Substitutions in an antibody Fv against a NIPSNAP domain-containing protein

The target is a NIPSNAP domain-containing protein from Bacteroidota: MDLKNGKINNIFHKPETLKQEVKSYKNVKMMIEIRIYKLKKGTSQEYKKVFTQESLPMLRRWSVNVIAYGFSLDDEDTFYLIRGYKDLDDRQQSQDAFYGSDEWRLGPREAIIACIESYNVMIVEADIDLFKKSFSLLT

The starting antibody Fv, numbered sequentially along each chain, is: VH: QVQLKQSGPGLVAPSQSLSITCTVSGFSLTSYSVSWVRQPPGKGLEWLGVIIHTGSTYYNSALKSRLTISKDNSKSQVFLKMNSLQSEDTARYYCASRGILDPSKHYWGQGTSVTVSA VL: DVLMTQSPLSLPVSLGDQASISCRSSQSLEDFFSPGYLEWYLQKPGQSPKLLIYKVSNRYSGVPNRFSGSGSGTDFTLKISRVEAEDLGVYYCFQTFGRPRTFGGGTKLEIK

Predicted starting complex, target first:
Amino acid sequence: MDLKNGKINNIFHKPETLKQEVKSYKNVKMMIEIRIYKLKKGTSQEYKKVFTQESLPMLRRWSVNVIAYGFSLDDEDTFYLIRGYKDLDDRQQSQDAFYGSDEWRLGPREAIIACIESYNVMIVEADIDLFKKSFSLLT
Amino acid sequence: QVQLKQSGPGLVAPSQSLSITCTVSGFSLTSYSVSWVRQPPGKGLEWLGVIIHTGSTYYNSALKSRLTISKDNSKSQVFLKMNSLQSEDTARYYCASRGILDPSKHYWGQGTSVTVSA
Amino acid sequence: DVLMTQSPLSLPVSLGDQASISCRSSQSLEDFFSPGYLEWYLQKPGQSPKLLIYKVSNRYSGVPNRFSGSGSGTDFTLKISRVEAEDLGVYYCFQTFGRPRTFGGGTKLEIK
């Protein structure tokens, strides 16, 4: 299920510096998935327990780049999970492998899904290092 | 060259325990899961449980109190133990493997016939 | 437990016929993370079961393209476009969505 081709058009910017300095700013952009779950009322503590004790360690064993996660500051029933990928193909392959695995499907999947009412996903291009720094002071 | 070879007793007395060994070759138990499935004579297939690459186990809930699945990665062996056997446990018992990174890699043992009778 | 219901229980055919086997689950086999959790197996007399189809429609290695799987939600179908003698045996659907994982009751494909 491909929800989006979520590339963001770059805003053209005219550099005012010397010609040779303009060429050095190109970096390889990476893709960031921002996933937000609305949790069923009364399930946030169970979700937190299963996510931190089972899902998160599992994601890391599968080499999924978990950038940030947590609850909304003003709503205990809203949870975010931010992950990094090289591109859309990498995301598809990584998620097919992880969510198709016996480790996930026989492990925390049922408990996690039981807590989730709905979800939204947004996929953007970003510099992962800058994005991680935005969250390191809050977690 | 992938093989799952099963060994264990064919005849078991009521109330006794069953032990079956599944010895695998051609792959590593650190990259495959191994499931156990049984089939009573003339009947369908019943999933019993699984041990995954990390050593975690998951069981058919109706049988959980009587089942233990374990493995020895260095010997390439997976073990099924079932306690308190009764006549309804008479079946052919299979081990079957599946690749963690590639679920299309899927192989079955030859099966072990187990009869529970006095 | 997810109940898997197959029909028909017995399917007599002539060689070369098209065959269609139905599998229905008591609850959806899809979730937010993955499409269908359904497989098809063939067990020939005296043999271990063999995987034919995984993830609803993906043919396992070496399975001829006369086999096709389709369906979604709770309703799934295995089709054989031209039955050959090597296709005879008992077909099982199998769900990997819930715990325990469960098989359908089987469909025997046999000669008329």

All structures and binding outcomes described here are computed predictions, not measurements.

The first variant carries light-chain Arg99Phe, and predicted binding is greatly diminished. In the starting design, this CDR-L3 arginine lies against target Leu106 and hydrogen bonds to its backbone. A phenylalanine side chain cannot donate that bond, which may explain the loss, although the variant has no reliable pose to inspect.

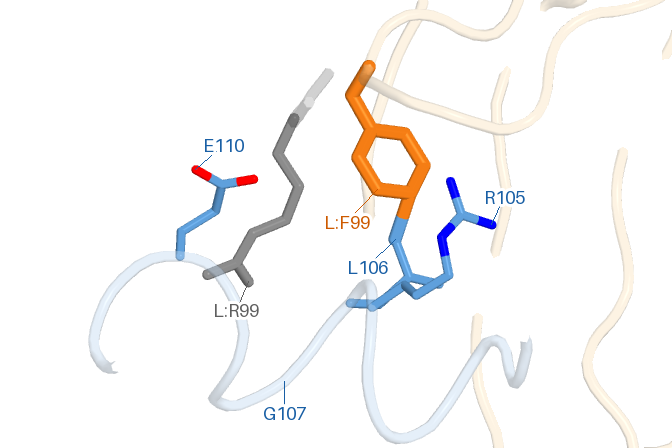
Light-chain Arg99Phe near target Leu106 and Glu110, with the old side chain gray, the new one orange and target residues blue. Only one of the repeated predictions is pictured each time, with dashes for its possible hydrogen bonds; only those that persist from model to model count as bonds in the text.

With heavy-chain Tyr58Asn and light-chain Arg99Asn, the antibody is predicted to bind far more weakly than the running best, still the starting design. Both original residues touch target Leu106, which the shorter asparagines may fail to cover. No dependable pose emerges, and the two effects cannot be separated.

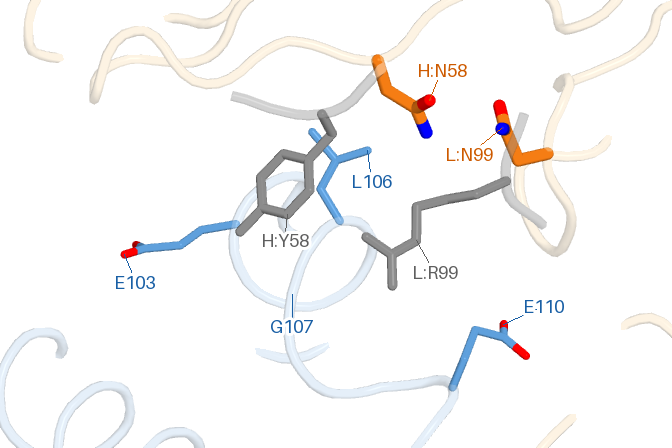
Light-chain Arg99Asn and heavy-chain Tyr58Asn near target Glu103, Leu106 and Gly107.

Heavy-chain Thr54Ser gives a gain in predicted affinity and becomes the running best. Removing a methyl group in CDR-H2 ends a glancing contact with target Glu103. Elsewhere, light-chain Phe32 gains a backbone hydrogen bond to target Arg35 and contact with target Glu117, while light-chain Gly36 gains a backbone bond to target Arg105. The serine has no stable partner, so local contacts do not explain the improvement.

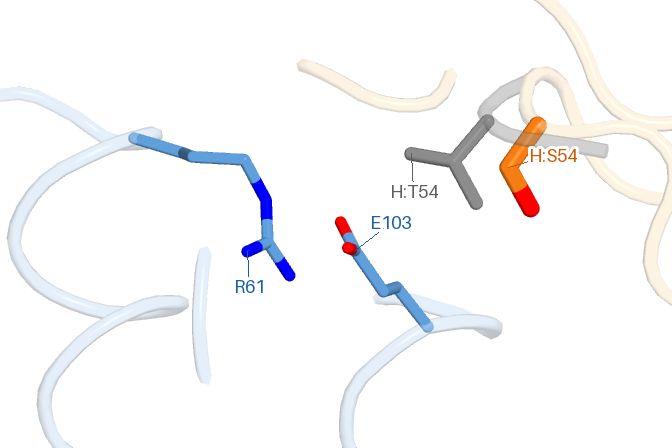
Heavy-chain Thr54Ser near target Arg61 and Glu103.

Once heavy-chain His53Tyr and light-chain Gly36Tyr and Arg99His are made, the modelled interaction is severely undermined. Heavy-chain Tyr53 keeps contact with target Glu103 and adds a hydrogen bond, but the pose shifts. Light-chain Tyr36 loses the bond to target Arg105, as does light-chain Thr96, and light-chain His99 touches target Leu106 without bonding to its backbone. No single substitution can be blamed.

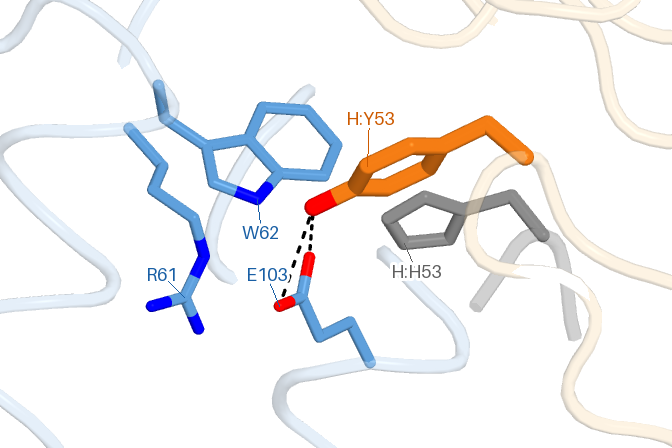
Heavy-chain His53Tyr near target Arg61, Trp62 and Glu103.

The prediction for light-chain Asp31Tyr, Tyr37Gln and Lys55Asn places this variant far below the running best. Originally, light-chain Asp31 and Lys55 form salt bridges with target Arg109 and Asp96, respectively, and light-chain Tyr37 rests against target Arg105 and Arg109. Removing both charges plausibly contributes, but the new pose is too uncertain to confirm this.

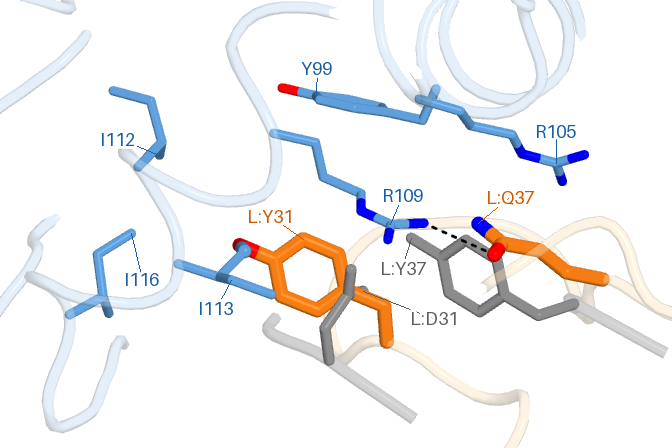
Light-chain Tyr37Gln and Asp31Tyr near target Arg105, Arg109 and Ile113.

Here heavy-chain Ile100Phe and light-chain Arg101Gln are examined, and predicted binding is diminished. The phenylalanine meets target Trp62, as the isoleucine does. The neutral glutamine, however, gives up a salt bridge with target Asp102 and only grazes target Leu106, making it the likelier cause, though this variant does not isolate it.

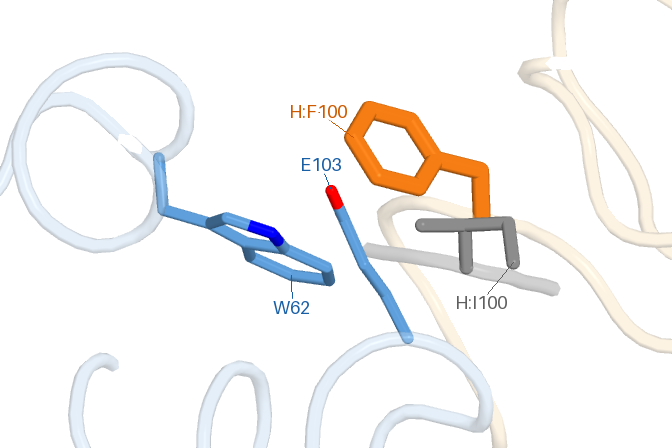
Heavy-chain Ile100Phe near target Trp62 and Glu103.

The light-chain Phe97Asn variant is expected to bind about as strongly as the running best and is not carried forward. The ring's contact with target Arg109 disappears, while the backbone hydrogen bond to that residue survives and neighbouring contacts rearrange. The ring thus appears dispensable in this background.

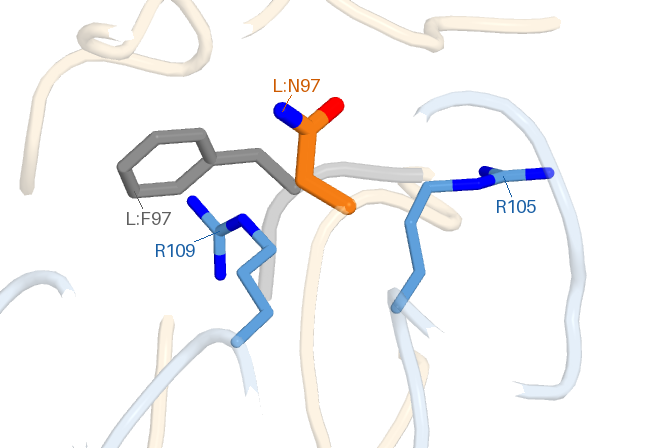
Light-chain Phe97Asn near target Arg105 and Arg109.

Light-chain Arg101Tyr brings a loss in predicted affinity. Tyrosine preserves the contact with target Leu106 and hydrogen bonds to target Asp102 and Arg105, but the salt bridge to Asp102 is gone, along with hydrogen bonds from CDR-L1. Neutral hydrogen bonds seem an inadequate replacement for the arginine's charge pair.

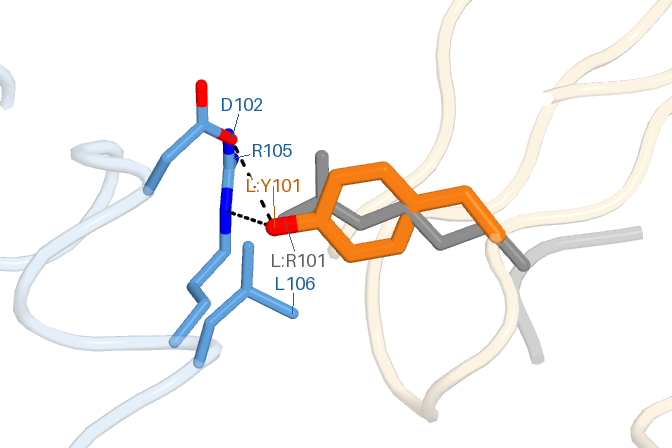
Light-chain Arg101Tyr near target Asp102, Arg105 and Leu106.

Once light-chain Phe32Leu, Phe33Leu and Ser34Thr are made, the modelled interaction is greatly strengthened, and this variant becomes the running best. Within CDR-L1, Leu32 keeps target Ile116 and Tyr119 while shedding the phenylalanine's other contacts. Leu33 stays among target Tyr37, Tyr99, Trp104 and Ile113, exchanging Ile112 for Tyr119. Where the serine only brushes the surface, Thr34 hydrogen bonds to target Trp104 and lies against target Arg105 and Arg109.

Some contacts lapse, including that of heavy-chain Ile100 with target Trp62. The smaller leucines may let the loop settle into this hydrophobic patch while threonine secures its edge, but the credit belongs to the three substitutions jointly.

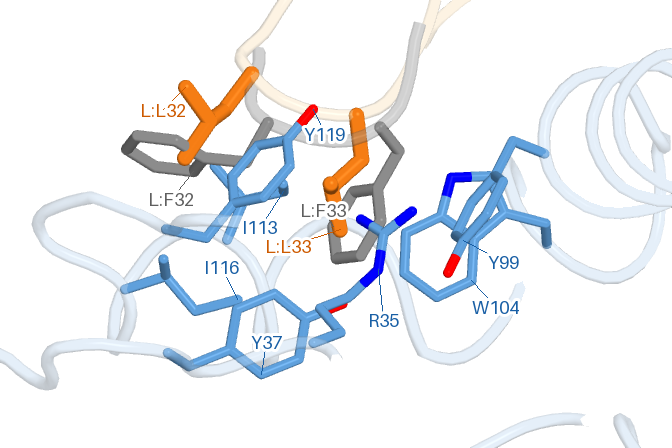
Light-chain Phe33Leu and Phe32Leu near target Tyr37, Tyr99, Trp104, Ile116 and Tyr119.

Modelling of heavy-chain His53Tyr and Tyr58Leu with light-chain Arg101Lys places the variant far below the running best. The replaced residues contact target Glu103, Leu106 and Asp102, respectively. Lysine retains a positive charge but lacks arginine's broad hydrogen-bonding group; without a trustworthy pose, however, the cause remains unresolved.

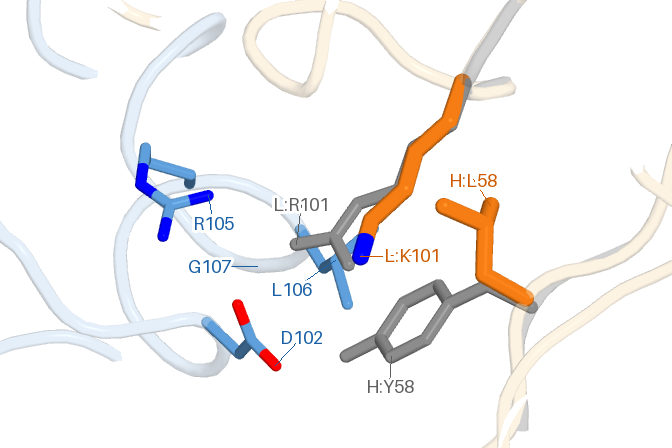
Light-chain Arg101Lys and heavy-chain Tyr58Leu, laid onto the earlier design's pose, near target Asp102 and Leu106.

Here heavy-chain Ser33Lys is paired with light-chain Phe97Trp, and predicted binding is sharply diminished. The tryptophan maintains contact with target Arg109. The lysine turns a hydrogen bond to target Asp102 into a salt bridge, but brings its charge close to target Arg105, and heavy-chain His53 loses its packing against target Glu103. Repulsion or added bulk may outweigh the new charge pair.

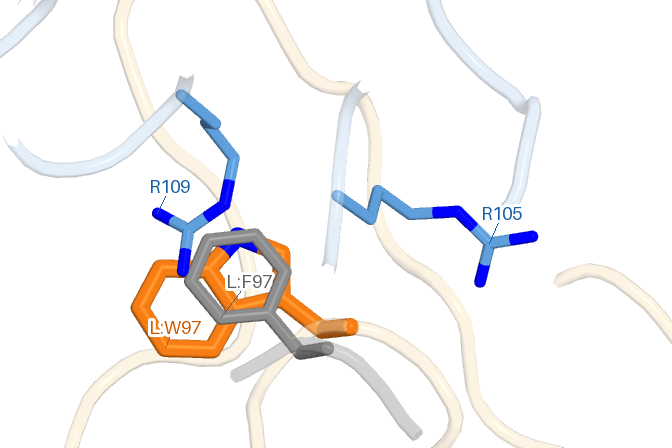
Light-chain Phe97Trp near target Arg105 and Arg109.

With heavy-chain Ile100Phe and light-chain Leu32Ile and Arg99Ile, the antibody is predicted to bind far more weakly than the running best. The first position previously only skims target Trp62, and the second covers target Ile116 and Tyr119. No pose is assigned with confidence, but losing the arginine's bond to the target Leu106 backbone would fit the earlier results at that position.

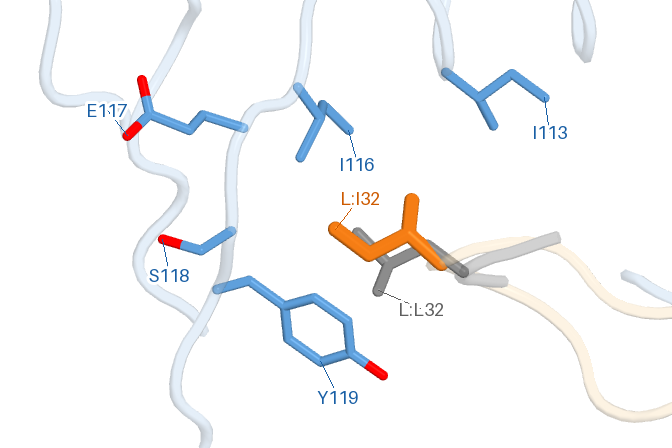
Light-chain Leu32Ile near target Ile113, Ile116 and Tyr119.

Light-chain Asp31Tyr with Phe97Asn produces a large loss in computed affinity. The tyrosine still touches target Ile113 and bonds to the backbone of target Ile116, but forfeits the salt bridge to target Arg109. The asparagine trades packing against that arginine for a backbone hydrogen bond, and light-chain Leu33 loses target Tyr37, Tyr99 and Trp104. Asp31Tyr is the stronger suspect, since Phe97Asn alone changes little, albeit in an earlier background.

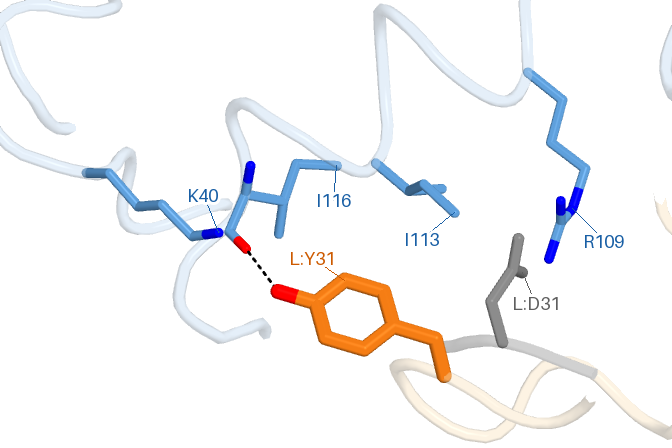
Light-chain Asp31Tyr near target Arg109, Ile113 and Ile116.

Once heavy-chain Ser33Asn and Ser54Thr are made, the predicted interaction is strengthened, giving a new running best. The asparagine keeps the hydrogen bond to target Asp102 without adding charge. The restored threonine now meets target Arg61, and heavy-chain Tyr58 extends its contact to target Gly107. Serine is favored at position 54 in the earlier comparison, so either that preference depends on context or the asparagine supplies the gain.

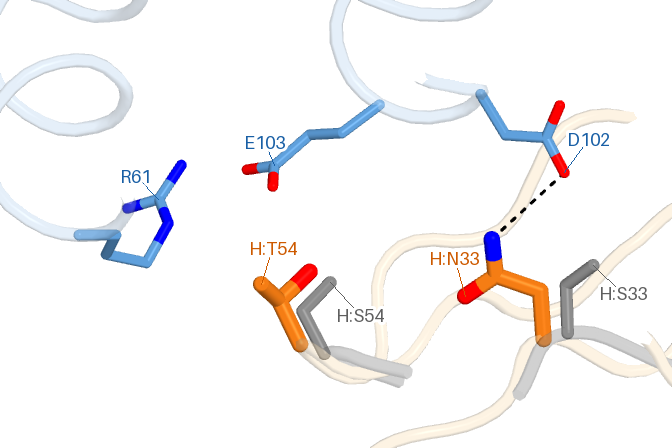
Heavy-chain Ser33Asn and Ser54Thr near target Arg61, Asp102 and Glu103.

The prediction for heavy-chain Tyr58Phe places it about level with the running best, which retains tyrosine. Either ring lies against target Leu106 and Gly107, suggesting that the hydroxyl contributes little.

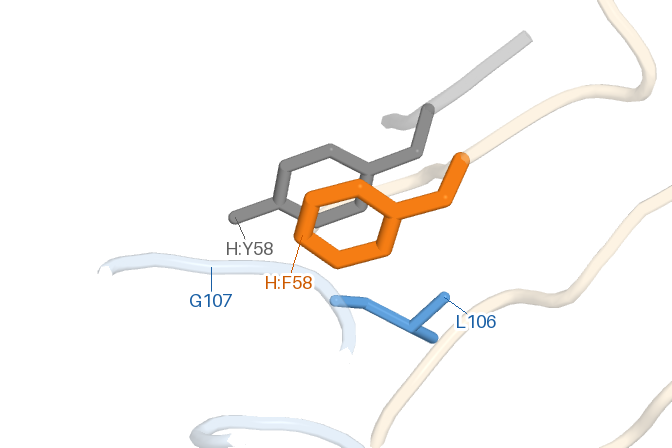
Heavy-chain Tyr58Phe near target Leu106 and Gly107.

Here heavy-chain Tyr58Lys is examined, and predicted binding is diminished. Lysine still reaches target Leu106 but no longer Gly107. A flexible, charged side chain probably covers this surface less well than a flat ring.

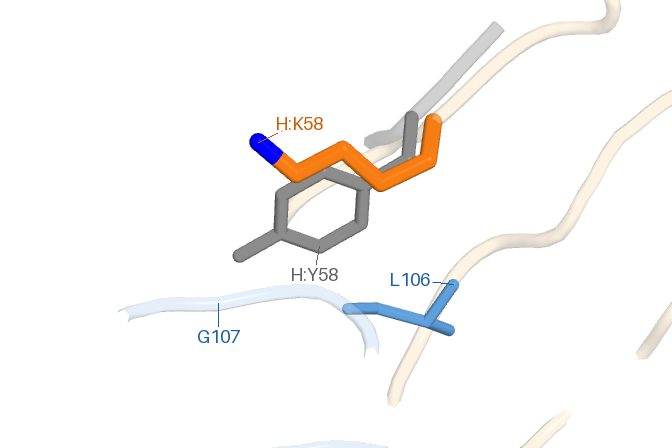
Heavy-chain Tyr58Lys near target Leu106 and Gly107.

The best design overall carries heavy-chain Ser33Asn and light-chain Phe32Leu, Phe33Leu and Ser34Thr, with heavy-chain position 54 back at threonine. Its interface is modelled with confidence, and it is predicted to bind far better than the starting design. Its sequence is: VH: QVQLKQSGPGLVAPSQSLSITCTVSGFSLTSYNVSWVRQPPGKGLEWLGVIIHTGSTYYNSALKSRLTISKDNSKSQVFLKMNSLQSEDTARYYCASRGILDPSKHYWGQGTSVTVSA VL: DVLMTQSPLSLPVSLGDQASISCRSSQSLEDLLTPGYLEWYLQKPGQSPKLLIYKVSNRYSGVPNRFSGSGSGTDFTLKISRVEAEDLGVYYCFQTFGRPRTFGGGTKLEIK

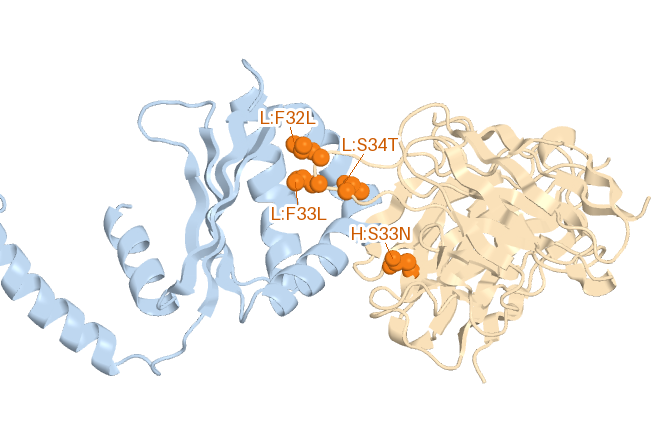
The final complex, with the target pale blue, the antibody pale orange and side chains that differ from the start as orange spheres.

Against this target, the predictions favor a CDR-L1 that sets hydrophobic side chains on target Tyr37, Tyr99, Trp104, Ile113, Ile116 and Tyr119. Light-chain Leu32, Leu33 and the hydrogen-bonding Thr34 are preferred as a set. Three light-chain charged residues appear worth keeping: Arg99 for the backbone of target Leu106, Arg101 for target Asp102, and Asp31 for target Arg109, though the last is tested only in combinations. On the heavy chain, the predictions favor an aromatic ring at position 58, over target Leu106 and Gly107, and, less certainly, a small neutral hydrogen-bond donor at position 33, facing target Asp102.

The predictions disfavor replacing those light-chain charges, even with residues that form new hydrogen bonds. They also argue against lysine at heavy-chain position 58 and probably at position 33, where a positive charge reaching for target Asp102 also approaches target Arg105.